# Mutating a minibinder against a SUF system NifU family protein

The surface covered by the binder spans helices, short strands and a cysteine-bearing loop of a SUF system NifU family Fe-S cluster assembly protein from a Gemmatimonadota bacterium. The binder has 68 residues in three helices. All structures and binding effects here are computed, not measured, and may be mistaken.

Target sequence: MLLLMTSDQDELFQAVIQDHFERPRNHGLLGNPTHSGAAHNPFCGDTVRISLRIRDLQVEQVGFEGRGCTISQAAASMLSDLIAGEKANDARRLVAEFVHQITSTGSISPELGDLRALMGVRRFPNRIRCATLAAEAFNRATSEERLGQDQSASEG

Starting binder: MTELERRFRLRVDNASTLNALLFDFELLYEMEVGKGKVSEEEFLKLAKEFIKLGIEKQKEEEKKEKNQ

Co-folded model of the target and the binder:
Amino acid sequence: MLLLMTSDQDELFQAVIQDHFERPRNHGLLGNPTHSGAAHNPFCGDTVRISLRIRDLQVEQVGFEGRGCTISQAAASMLSDLIAGEKANDARRLVAEFVHQITSTGSISPELGDLRALMGVRRFPNRIRCATLAAEAFNRATSEERLGQDQSASEG
Amino acid sequence: MTELERRFRLRVDNASTLNALLFDFELLYEMEVGKGKVSEEEFLKLAKEFIKLGIEKQKEEEKKEKNQ
């Protein structure tokens, strides 16, 4: 089974994943968000919803809810913790970097924080969609606003 | 409720499918039994109880989807 082939690094990453699953950060949708998005994995049924309060181009507050396996829910907790307090463009860059790194080989950027614990998922391609579900929800939350309202019009 | 029971319960509450639940229980097994924190006997006793709850939850959700 996937987890029976653990190494010391895998065991450390599993502990971080379990902590985020059991003690999720930023859990609960915001009551008055400025941005919202959701993603669903049709193969495993996992769901993540992300709500954001973005003011002055900064992610002031993040909330998430979801249902699913340990990987998808821990990833939502890790992502929400990473982007809280960041400038919106930096948050988008960090999320894109995470998706890039988990779908490729090579080194893991230290700026991804606890999301680095998910990099062991690269060995299990059928679980990568679980690990990126929160990123999909975030991208939908921020892509819809950029399409419908360009508040950074000076950049085009 | 023990910490292990809480960990099982949380996974049942969050799992979207029985297959996802079983995957989560395999991960939990490695963290609890594989690390020597809990005997395999104790783990499997609780796993059987919480699998039954997971099956019941799955059936209830299938009924709701069918009624919609």

Every mutation is in the binder and is judged against the working design, the best one so far.

## R11Y

What happens when tyrosine replaces Arg11 in the binder's first helix? Predicted binding is essentially unchanged, and arginine stays. Tyr11 still hydrogen-bonds to target Gln18 and rests against Phe21, but both it and binder Arg7 lack the former salt bridges to target Glu22. The binder shifts and picks up contacts with target Phe124 and Asp10, which may compensate.

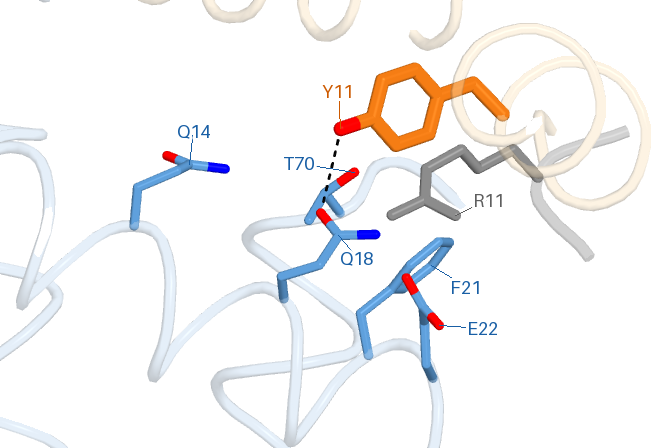
R11Y near target Gln18, Phe21 and Glu22, with the old side chain gray, the new one orange and target residues blue. Throughout, dashed lines are the polar contacts of just the one model drawn; a bond that most other predictions lack is treated as absent in the text.

## E3K + N14I

How does the first helix respond to lysine at 3 and isoleucine at 14? The predicted effect is negative, with no reliable placement on the target. Lys3 would remove a like charge near target Glu22. Asn14, however, lies against target Phe21 and bonds backbone to backbone with Gly68, an arrangement that branched isoleucine might disturb. Neither mutation is isolated.

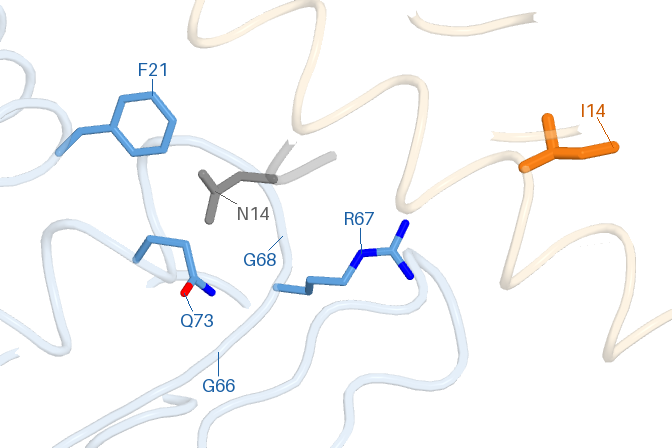
N14I overlaid on the earlier pose, near target Phe21, Arg67 and Gly68.

## F23Y + D24S + M31V

What follows from these three mutations in the second helix? Predicted binding is weaker, and the binding mode becomes uncertain. In the working design, Phe23 meets target Ile71 and Arg127, Asp24 hydrogen-bonds to the side chain and backbone of target Thr70, and Met31 leans on target Gln18. Serine may be too short to replace aspartate, though any of the three could be responsible.

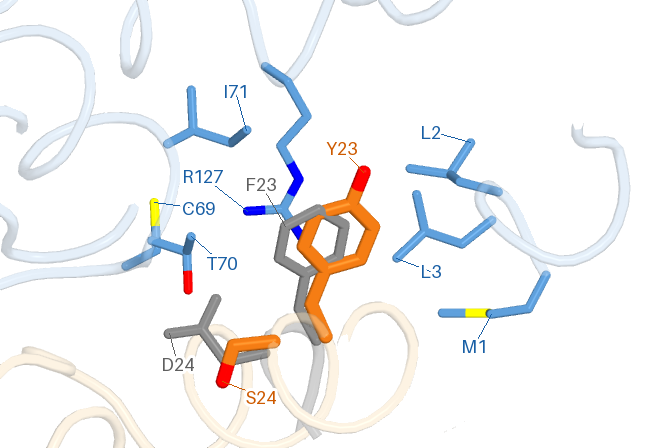
F23Y and D24S superimposed on the earlier pose, beside target Cys69, Thr70, Ile71 and Arg127.

## R11A + T17N + E61F

How does a design with mutations in the first helix, the following loop and the third helix fare? It is disfavored by the calculation, which finds no dependable pose. Ala11 cannot make arginine's polar bonds to target Gln18 and Glu22, and Phe61 cannot keep glutamate's salt bridge to target Arg67. Binder Thr17 only grazes target Cys44, so the lost charge pairs are the likelier cause.

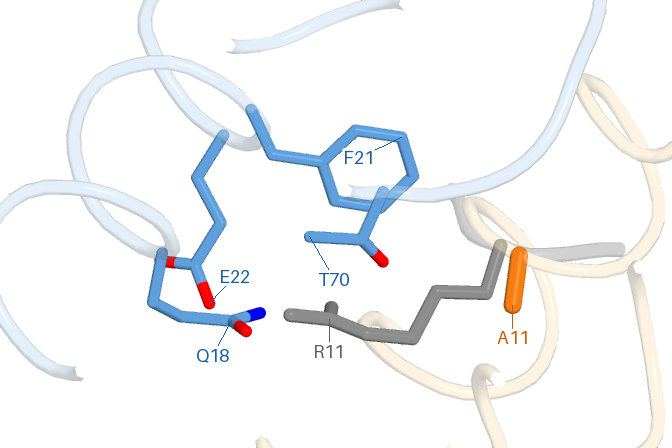
R11A with target Gln18, Phe21, Glu22 and Thr70.

## R11K + D24N

What is the effect of two chemically conservative mutations? Predicted affinity is lower, and the complex is poorly defined. Lys11 keeps the charge that pairs with target Glu22 but lacks arginine's broad hydrogen-bonding head. Asn24 keeps aspartate's shape but loses the charge facing target Thr70. At least one of these differences appears to matter.

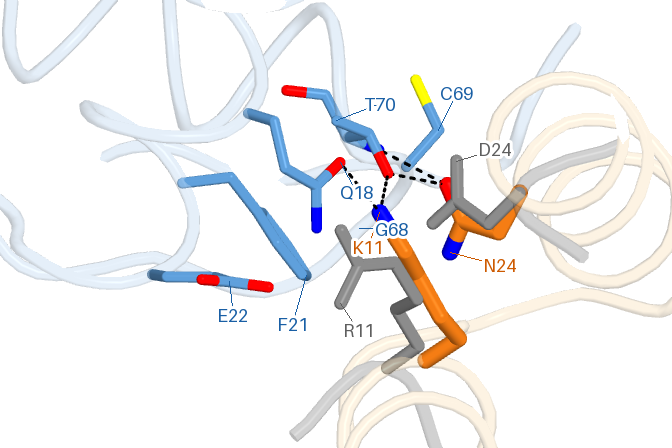
R11K and D24N among target Gln18, Phe21, Glu22, Cys69 and Thr70.

## D13L

What does leucine do in place of Asp13 in the first helix? Predicted binding stays about the same, and the mutation is not kept. Both residues only brush target Arg67, which suggests that this side chain contributes little.

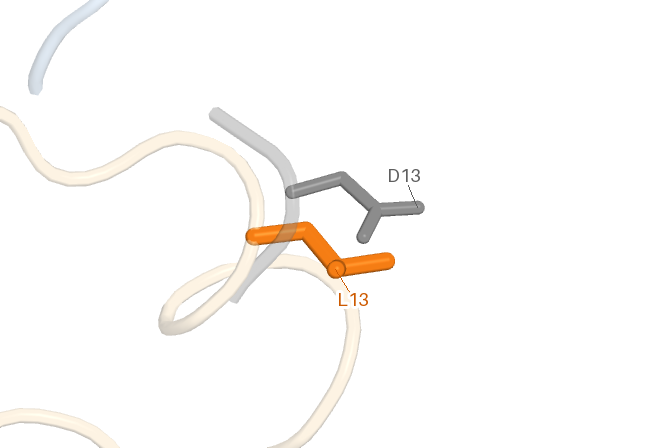
D13L, with no target residue near enough to be drawn.

## A15L + S16D + L27H

How do two loop mutations combine with histidine in the second helix? Predicted binding is reduced, with no convincing pose. Binder Ala15 makes a backbone-mediated bond with target Arg67, and Ser16 hydrogen-bonds to target Asp46 and the backbone of Cys44. Asp16 would bring a like charge up to Asp46, a plausible penalty. Binder Leu27 has no lasting target contact, but neither its replacement nor that of Ala15 can be cleared.

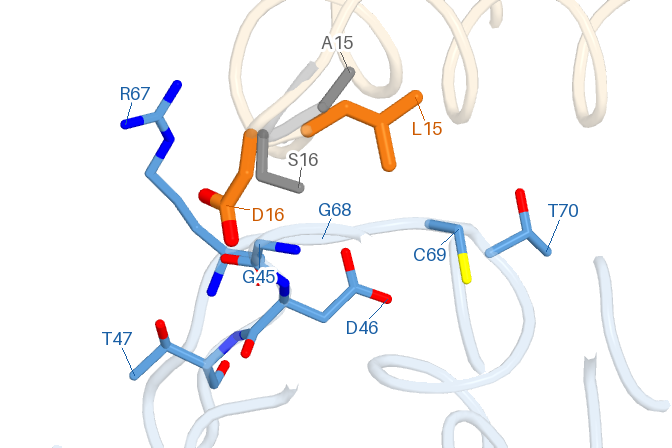
A15L and S16D laid onto the earlier pose, near target Gly45, Asp46 and Arg67.

## M31E

What happens when Met31 in the second helix becomes glutamate? Predicted binding is stronger, and this becomes the working design. Methionine lies against target Gln18, whereas Glu31 only skims Gln14 and Gln18. A polar side chain may suit these amide neighbors, but no new bond explains the gain.

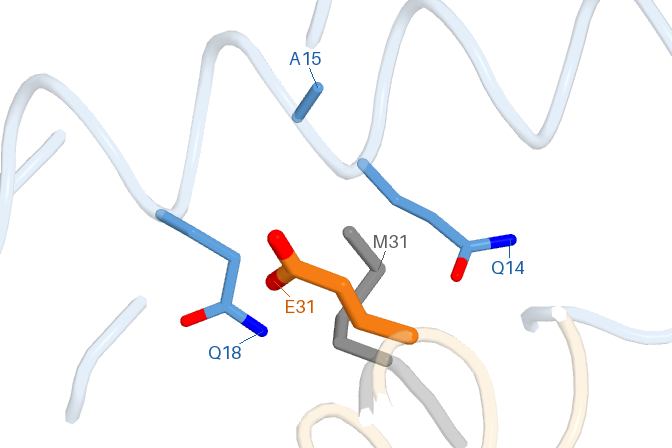
M31E beside target Gln14, Ala15 and Gln18.

## R11A + E26D

What comes of shortening binder Arg11 and Glu26 together? The predicted effect is strongly negative, and the binder has no trustworthy placement. Glu26, in the second helix, hardly reaches target Leu2 and Leu3. Arg11 engages target Gln18, Phe21 and Glu22, making alanine the main suspect, although it is never tested alone.

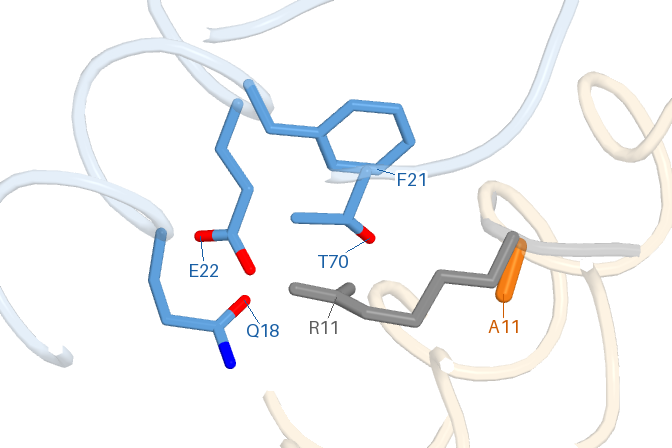
R11A overlaid on the earlier pose, facing target Gln18, Phe21 and Glu22.

## A15N + A20W + L28S

How does the binder respond to asparagine in its loop, with tryptophan and serine in its second helix? Predicted affinity is far lower, and the pose is unresolved. Ala20 sits lightly by target Cys69 and Arg127, where tryptophan may not fit. Asn15 could also upset the loop's bond to target Arg67, while replacing Leu28, which just reaches target Gln18, might loosen the binder's own packing.

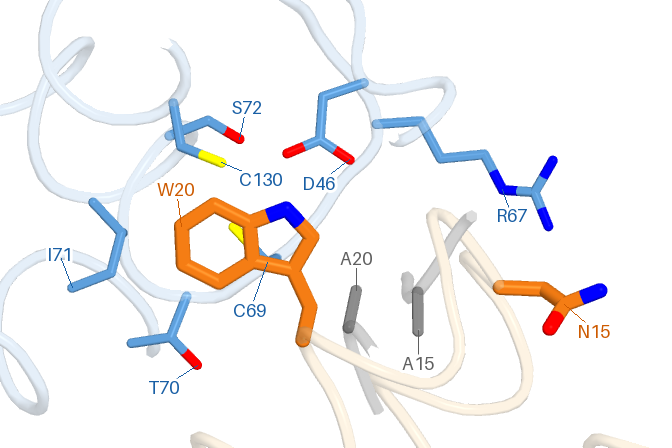
A20W and A15N superimposed on the earlier pose, near target Arg67, Cys69, Thr70 and Cys130.

## A20S + E30Q

What do serine and glutamine bring to the second helix? The pair is favored by the calculation and joins Glu31 in the working design. Ser20 hydrogen-bonds to target Arg127, which alanine scarcely contacts. Gln30 exchanges glutamate's packing on target Leu4 and Met5 for light contact with Leu3, Met5 and Gln14. The added hydroxyl offers a reasonable explanation, but the credit belongs to the pair.

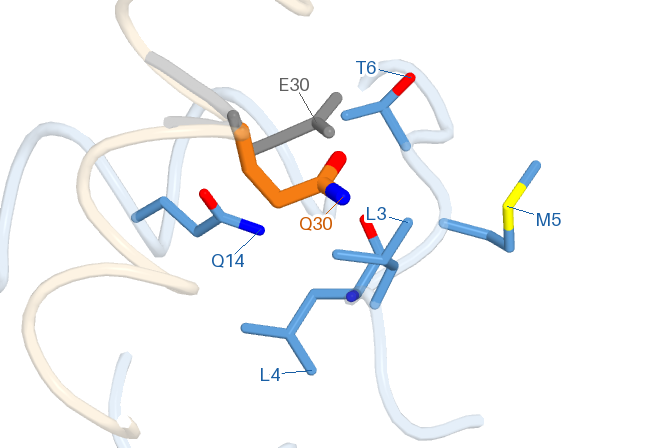
E30Q near target Leu3, Leu4, Met5 and Gln14.

## R11Y

What does Tyr11 do alongside Ser20, Gln30 and Glu31? Here predicted binding is weaker, so arginine remains. Tyrosine keeps the contacts with target Gln18 and Phe21 and adds Thr70, but binder positions 7 and 11 again lose their salt bridges to Glu22. Binder Ser20 also loses its bond to target Arg127, despite new contacts from binder Arg7, Ser16 and Thr17. That extra loss may be why a previously neutral mutation now carries a cost.

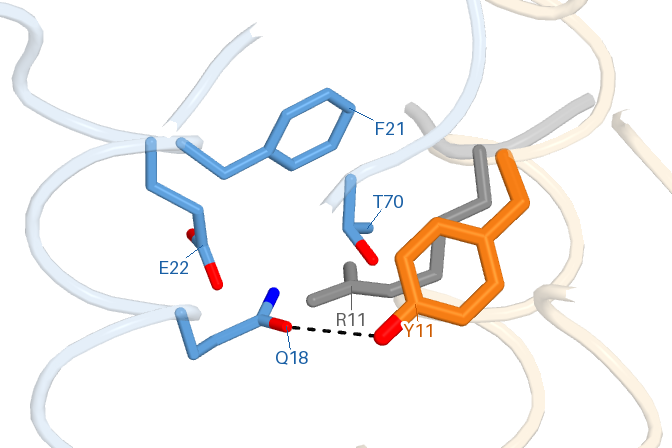
R11Y with target Gln18, Phe21, Glu22 and Thr70.

## A15S + F23L

What results from serine in the loop and leucine in the second helix? Predicted binding is greatly reduced. Phe23 lies against target Ile71, Phe124 and Arg127, but Leu23 retains only Arg127, adding a backbone-mediated bond. Ser15, like alanine, is only marginally in contact. Binder Ser16, Thr17 and Ser20 lose interactions too. Leucine probably fills the aromatic ring's space poorly, though Ser15 may contribute.

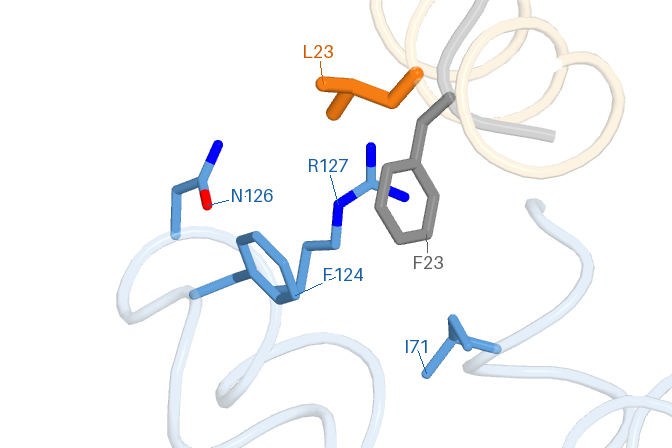
F23L beside target Ile71, Phe124, Asn126 and Arg127.

## S16Y + G54F + K57H

How does tyrosine in the loop fare with two mutations in the third helix? Predicted affinity is higher, and all three enter the working design. Tyr16 gives up serine's hydrogen bonds to target Gly45 and Asp46 and instead spreads across Gly45, Asp46 and Arg67. Binder Asn14 gains a backbone-mediated bond with target Arg67, and binder Asn19 bonds to target Arg127. Positions 54 and 57 have no persistent target contact before or after, but could act through the binder's fold, so the ring cannot take sole credit.

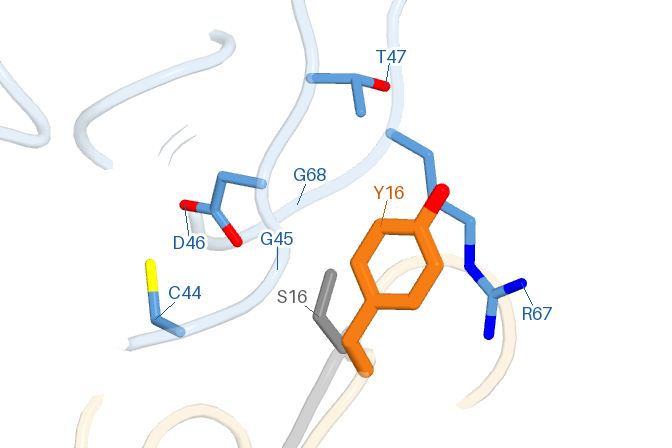
S16Y next to target Gly45, Asp46 and Arg67.

## S20Y

What happens when binder Ser20 grows into tyrosine? The design is heavily disfavored by the calculation. Tyr20 contacts target Cys44, Cys69, Arg127 and Cys130 and bonds to the backbone of Asn126. Yet the hydrogen bonds to Arg127 from binder positions 19 and 20 both vanish. The ring probably crowds this site, consistent with the earlier design containing Trp20.

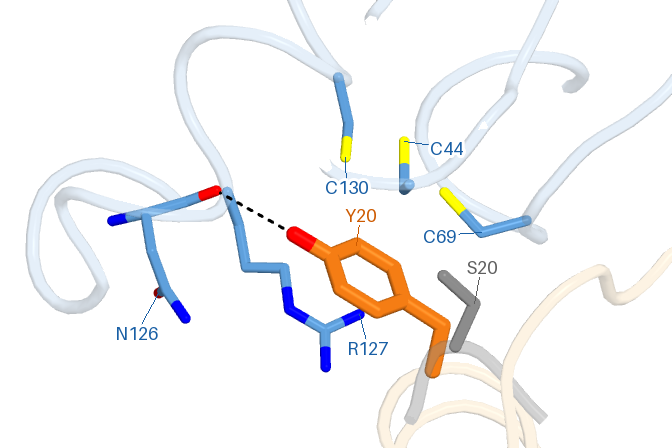
S20Y among target Cys44, Cys69, Asn126, Arg127 and Cys130.

## F23W + Q30Y

What do larger aromatic side chains do at these second-helix positions? Predicted binding is much weaker. Trp23 keeps target Phe124 and Arg127 but trades Ile71 for Leu2. Tyr30 rests on target Leu3 and Gln14, losing the hydrogen bond that Gln30 now makes to Gln14. Either loss could matter, although the Leu23 design also loses Ile71.

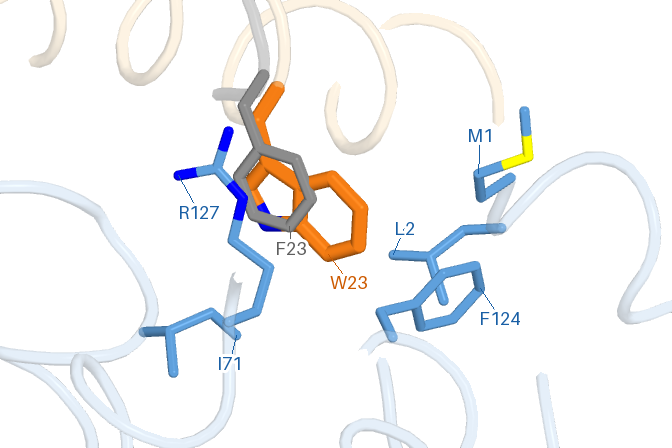
F23W near target Leu2, Ile71, Phe124 and Arg127.

## The resulting binder

The best design carries S16Y + A20S + E30Q + M31E + G54F + K57H. Its predicted binding is far stronger than that of the starting binder, and its interface is modelled with confidence.

Final binder: MTELERRFRLRVDNAYTLNSLLFDFELLYQEEVGKGKVSEEEFLKLAKEFIKLFIEHQKEEEKKEKNQ

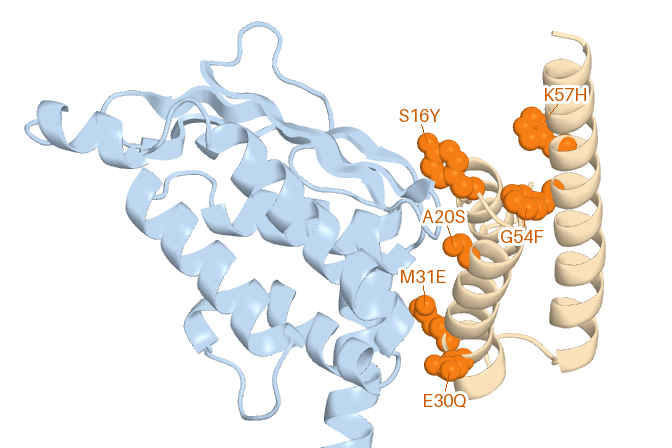
The final complex, with the target pale blue, the binder pale orange and mutated side chains as orange spheres.

## What this target wants

The predictions favor positive charge facing target Glu22, supplied by binder Arg7 and Arg11, with Leu10, Arg11 and Asn14 covering target Phe21. In the binder's loop region, they favor backbone bonds to target Arg67 and Gly68, and the best design lays Tyr16 over target Gly45, Asp46 and Arg67.

Along the second helix, the calculations prefer a small polar residue at 20 for target Arg127, phenylalanine at 23 against target Ile71, Phe124 and Arg127, and aspartate at 24 for target Thr70. Polar Gln30 and Glu31 appear to suit the edge near target Gln14 and Gln18.

The clearest thing to avoid is a bulky ring at binder position 20, and tyrosine at 11 is at best neutral. Designs that replace Ala15, Phe23 or Asp24, or put aspartate at 16, are also disfavored, though that evidence comes only from combined mutations.